Q: The target is a HET-domain-containing protein from Helotiales, possibly just one domain of it.

Target sequence: MRLLQYNNDGELSLTKDFIGDEIPKYTVLSHTWGADTEEVTYRDLINSTGKSKVGYEKIRFCGGQARRDDLHNFWVDTCCINKSSDRELSEAINSMFRWYRKAAKCYVYLTDVSTNDQIDLSLQPWEAAFGNSRWFTRGWTLQELIAPLSVEFFYSNGNRLGDKKSLEGQLHKITGIPVSALQSSPLSEFSFDERIS

Starting antibody Fv, numbered sequentially along its heavy (H:) and light (L:) chains: VH: EVQLVESGGGLVQPGGSLRLSCAASGFNFSLYPMSWVRQAPGKGLEWVANIFPLVSKTYYLDSLKGRFTISRDNAKNSLYLQMNSLRAEDTAVYYCARQLPFQSDALDPWGQGTLVTVSS VL: DIQMTQSPSSLSASVGDRVTITCRASQGIDSDLAWYQQKPGKAPKLLLYAADSLQSGVPSRFSGSGSGTDFTLTISSLQPEDFATYYCQQDYGLPWTFGQGTKVEIK

A: All structures and outcomes here are unverified predictions from a structural model, not measurements.

Q: Would the binder be predicted to bind better or worse with methionine in place of H:Phe102 and serine in place of L:Asp30?

A: Better. In CDR-H3, methionine keeps the ring's contacts with the target's Trp33, Ile81 and Met96, but leaves Leu89 and Ile93. A flexible chain may suit this hydrophobic patch, though the other mutation, which removes a faint contact with target Arg134, could contribute. Both enter the parent sequence.

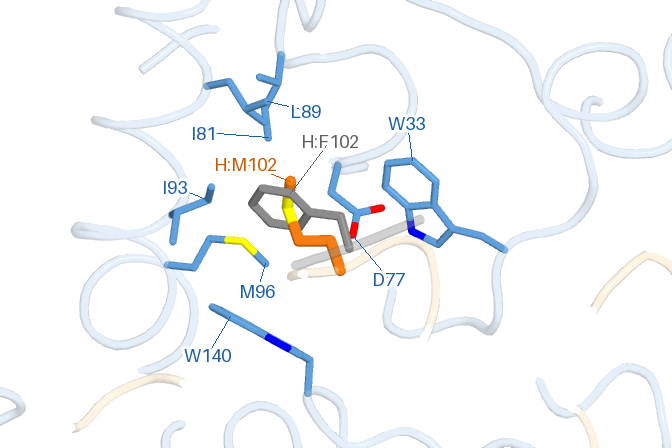
Methionine in place of H:Phe102 near Trp33, Ile81 and Met96, with the old side chain gray, the new one orange and target residues blue. Only one of the repeated predictions is pictured each time, with dashes for its possible hydrogen bonds; the discussion ignores those that don't recur across predictions.

Q: What is the expected effect of asparagine in place of both H:Pro101 and H:Asp105, glycine in place of L:Ser31 and leucine in place of L:Ser53?

A: Much weaker predicted binding, with no reliable placement on the target. The proline lay against target Ile93 and Trp140, and the serines met Ala35 and Asp36. The aspartate formed a salt bridge with Arg138, which neutral asparagine cannot replace. Any of these changes could matter.

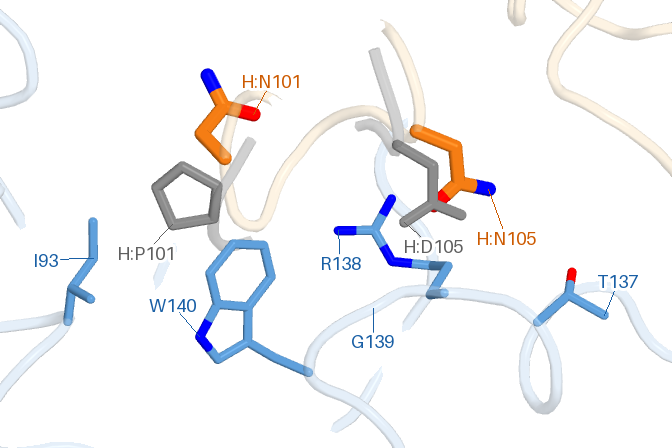
Asparagine in place of H:Pro101 and H:Asp105, with target Ile93, Arg138 and Trp140.

Q: Would you expect phenylalanine in place of H:Ser30, isoleucine in place of H:Leu54, valine in place of H:Lys57 and arginine in place of L:Ser31 to help engagement?

A: Yes, they should help. The phenylalanine reaches target Phe190, the isoleucine retains Phe97 and Gln143, and the valine trades Thr175 for Ile177. The arginine still meets Ala35, while H:Tyr59 gains a hydrogen bond to the Thr175 backbone. Better hydrophobic matching may outweigh contacts lost elsewhere. All are kept.

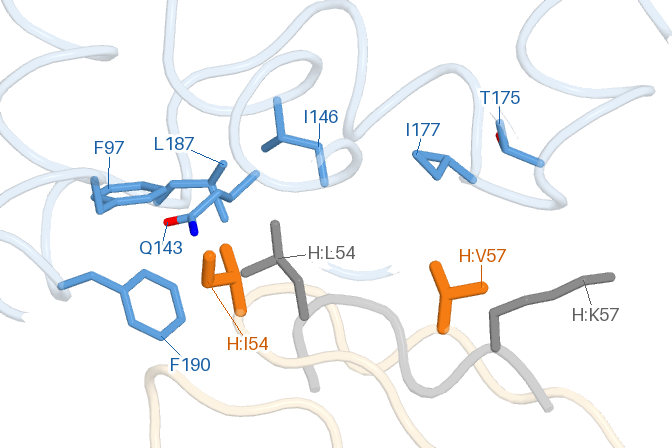
Isoleucine in place of H:Leu54 and valine in place of H:Lys57, with target Phe97, Gln143 and Ile177.

Q: Say we put phenylalanine in place of H:Leu31 and glutamate in place of H:Tyr32. Predicted gain, loss or no real change?

A: A large loss, and the model cannot settle on a bound arrangement. These CDR-H1 residues rested on target Asn94 and Trp140, respectively. Putting a charge beside the tryptophan may be costly, or the new ring may crowd the site.

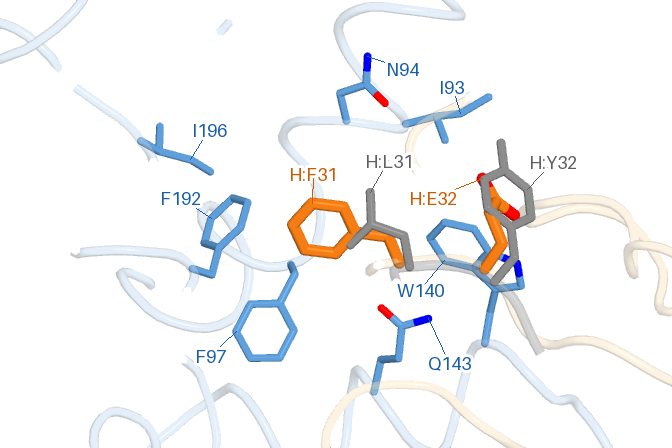
Phenylalanine in place of H:Leu31 and glutamate in place of H:Tyr32, with target Asn94 and Trp140.

Q: Do isoleucine in place of H:Pro33 and glutamate in place of H:Tyr59 do anything to predicted binding?

A: Yes, they weaken it greatly. The isoleucine keeps target Gly139 but loses Trp140, as does neighboring H:Tyr32. Glutamate drops the hydrogen bond to the Thr175 backbone, plausibly because it cannot donate one to a carbonyl.

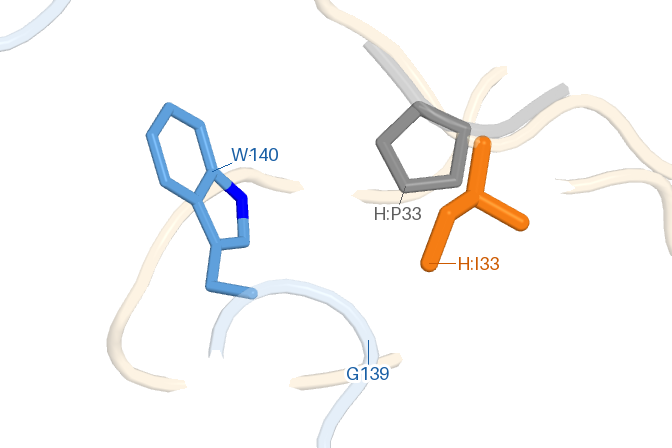
Isoleucine in place of H:Pro33, with target Gly139 and Trp140.

Q: With glutamine in place of H:Asn28 and glycine in place of H:Pro53, is affinity predicted to rise or fall relative to the parent sequence?

A: It rises. The longer glutamine settles against target Asn94, which asparagine only grazed. Neither residue at H:53 makes lasting contact, but glycine may let CDR-H2 adjust. H:Leu31 also takes over from H:Pro33 against Trp140. Both mutations carry forward.

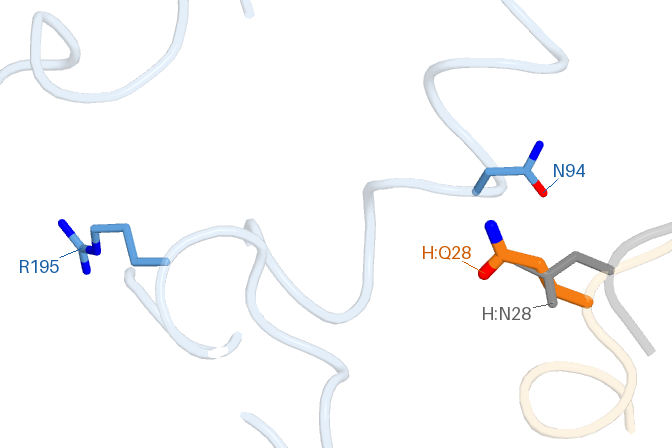
Glutamine in place of H:Asn28, with target Asn94 and Arg195.

Q: Is predicted binding better or worse with aspartate in place of H:Pro101 and phenylalanine in place of H:Met102?

A: Worse, apparently. The ring adds contacts with target Ile81 and Leu89, but aspartate sits against Ile93 and Trp140, nonpolar neighbors that probably suit a charge poorly. L:Asp91 also loses its salt bridge with Arg138.

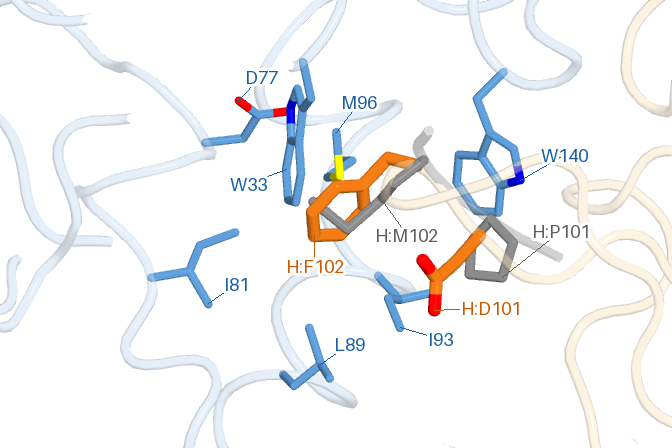
Aspartate in place of H:Pro101 and phenylalanine in place of H:Met102, with target Ile81, Leu89, Ile93 and Trp140.

Q: What should we expect from methionine in place of H:Phe30, valine in place of H:Ile54, tyrosine in place of H:Val55 and threonine in place of H:Pro101?

A: Sharply diminished predicted binding, without a dependable structure. In that order, the old residues touched target Phe192, Phe97 with Gln143, Ile146, and Ile93 with Trp140. Tyrosine may be too bulky, or CDR-H3 may need proline's rigidity, but the effects cannot be separated.

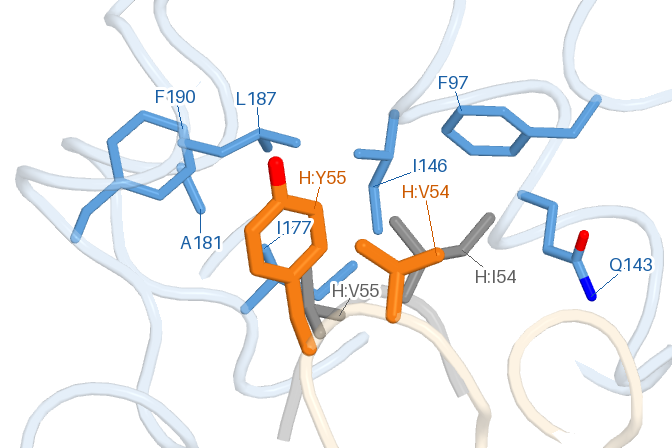
Valine in place of H:Ile54 and tyrosine in place of H:Val55, with target Phe97, Gln143 and Ile146.

Q: Would you expect help from isoleucine in place of H:Phe30, leucine in place of H:Ile54, phenylalanine in place of H:Met102 and glycine in place of L:Ser30?

A: No, they should hinder engagement badly. H:30 loses target Phe192, and the ring at H:102 exchanges Asp77 and Trp140 for Ile81 and Leu89. Leucine preserves its predecessor's contacts, and L:30 had little to lose. These shifts do not readily explain so large a drop.

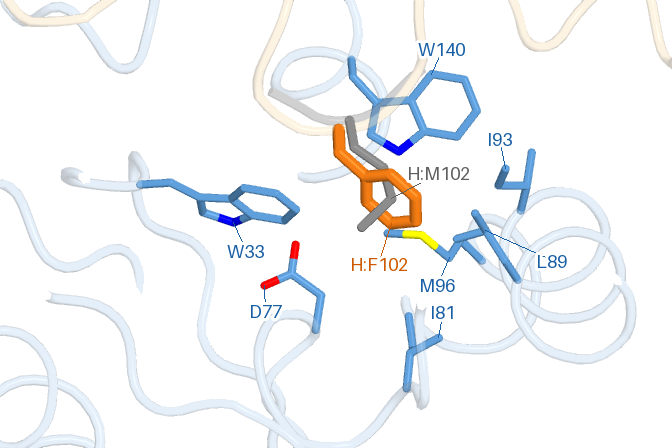
Phenylalanine in place of H:Met102, with target Asp77, Ile81, Leu89 and Trp140.

Q: Say we introduce isoleucine in place of H:Pro33, leucine in place of both H:Phe52 and H:Gln99, and arginine in place of H:Ser104. Gain or loss in the model?

A: A gain, and all are retained. The isoleucine holds target Gly139, and H:Leu52 keeps Leu142 while releasing Gly139. H:Leu99 and H:Arg104 only brush the target, so the contacts offer no clear cause. Since isoleucine is tolerated here, glutamate at H:59 becomes the likelier culprit in their earlier pairing, although the surroundings have changed.

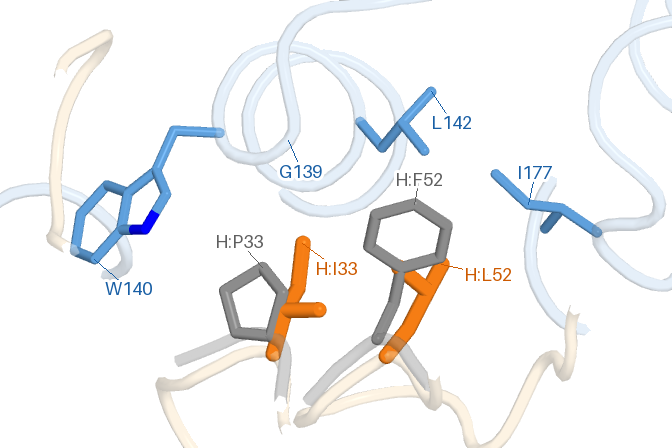
Isoleucine in place of H:Pro33 and leucine in place of H:Phe52, with target Gly139 and Leu142.

Q: Do isoleucine in place of H:Gln103 and asparagine in place of L:Ser53 affect predicted binding at all?

A: Yes, they weaken it severely. Glutamine hydrogen-bonds to the backbone of target His31 and Trp33. Isoleucine still lies against Trp33, but its side chain cannot form those bonds. That seems the likelier cause, as L:53 only skims target Asp36 either way.

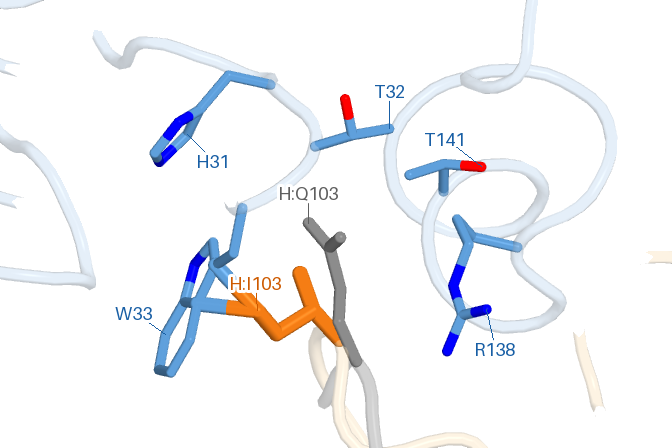
Isoleucine in place of H:Gln103, with target His31, Trp33 and Arg138.

Q: Is affinity predicted to rise or fall with tyrosine in place of H:Phe30, histidine in place of H:Val57, asparagine in place of L:Arg31 and glutamate in place of L:Asp32?

A: It falls. Tyrosine picks up target Phe192 and Asp193, histidine adds a bond to the Thr175 backbone, and glutamate preserves the salt bridges with Arg134 and Arg138. However, asparagine loosens the contact with Ala35, and H:Gln103 loses its bond to Trp33, which may outweigh those additions.

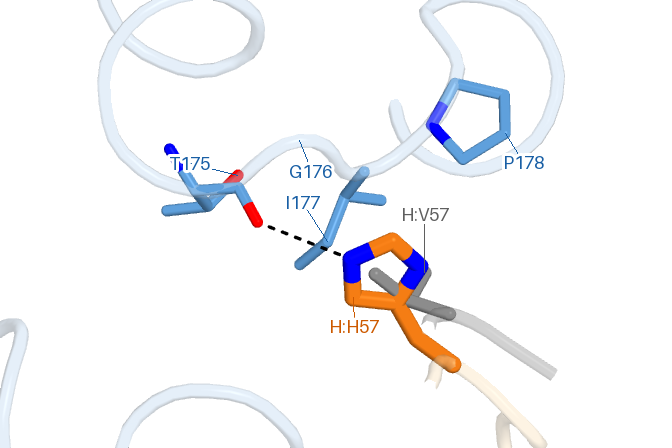
Histidine in place of H:Val57, with target Thr175, Gly176 and Ile177.

Q: Would predicted binding be better or worse with arginine in place of H:Tyr59 and proline in place of L:Tyr92?

A: Neither, it should be similar. Arginine, also a hydrogen-bond donor, maintains the link to the target's Thr175 backbone. Proline sits more firmly on Thr137, while L:Asp91 loses a backbone bond to Arg138, perhaps an even trade. The parent sequence stays unchanged.

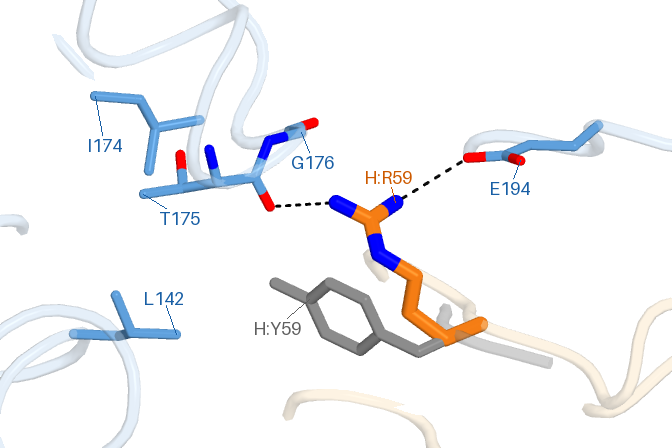
Arginine in place of H:Tyr59, with target Thr175 and Gly176.

Q: What is the expected effect of valine in place of H:Leu52 and glycine in place of H:Leu100?

A: They are expected to enhance binding. Valine eases away from target Leu142, and H:100 only grazes Trp140 before and after. Meanwhile H:Leu31 regains Trp140 and H:Ile54 reaches Ile146, so trimming bulk may let the loops seat more closely. Both are kept.

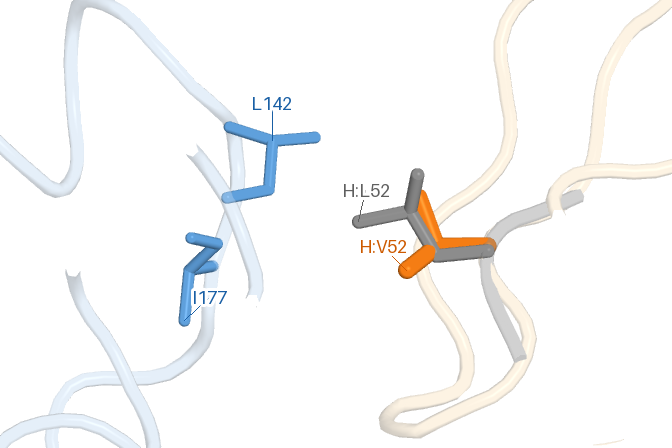
Valine in place of H:Leu52, with target Leu142 and Ile177.

Q: Which design comes out best overall?

A: That last one, predicted to bind far better than the start, with a confidently modelled interface.

Its sequence: VH: EVQLVESGGGLVQPGGSLRLSCAASGFQFFLYIMSWVRQAPGKGLEWVANIVGIVSVTYYLDSLKGRFTISRDNAKNSLYLQMNSLRAEDTAVYYCARLGPMQRDALDPWGQGTLVTVSS VL: DIQMTQSPSSLSASVGDRVTITCRASQGISRDLAWYQQKPGKAPKLLLYAADSLQSGVPSRFSGSGSGTDFTLTISSLQPEDFATYYCQQDYGLPWTFGQGTKVEIK

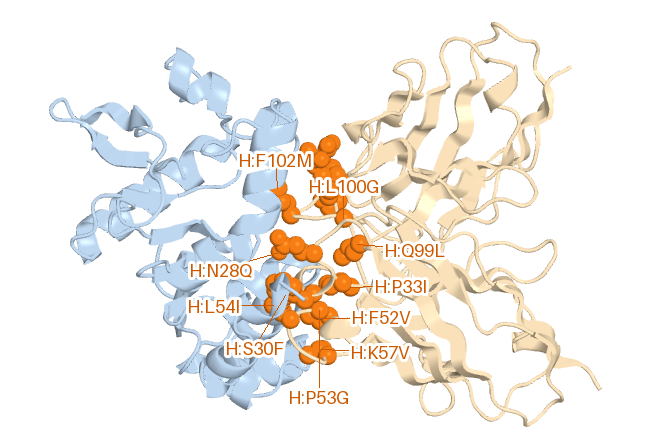
The final complex, with the target pale blue, the binder pale orange and side chains that differ from the start as orange spheres.

Q: What does this target want from a binder?

A: The predictions favor nonpolar packing supported by specific polar contacts, although mutations came in groups, so individual roles are inferred. H:Leu31, H:Tyr32 and H:Pro101 cover target Trp140, and flexible H:Met102 fits among Trp33, Ile93 and Met96. Branched hydrophobic residues at H:54, H:55 and H:57 meet Phe97, Ile146 and Ile177, with smaller residues favored at H:52, H:53 and H:100.

The favored polar features are acidic H:Asp105, L:Asp32 and L:Asp91 around target Arg138, with L:Asp32 also pairing with Arg134; H:Gln103 bonding to the His31 and Trp33 backbone; and a donor such as tyrosine or arginine at H:59 for Thr175. The predictions argue against acidic residues beside Trp140 or at H:59, replacing H:Pro101, making H:103 nonpolar, and adding bulk merely to gain contacts.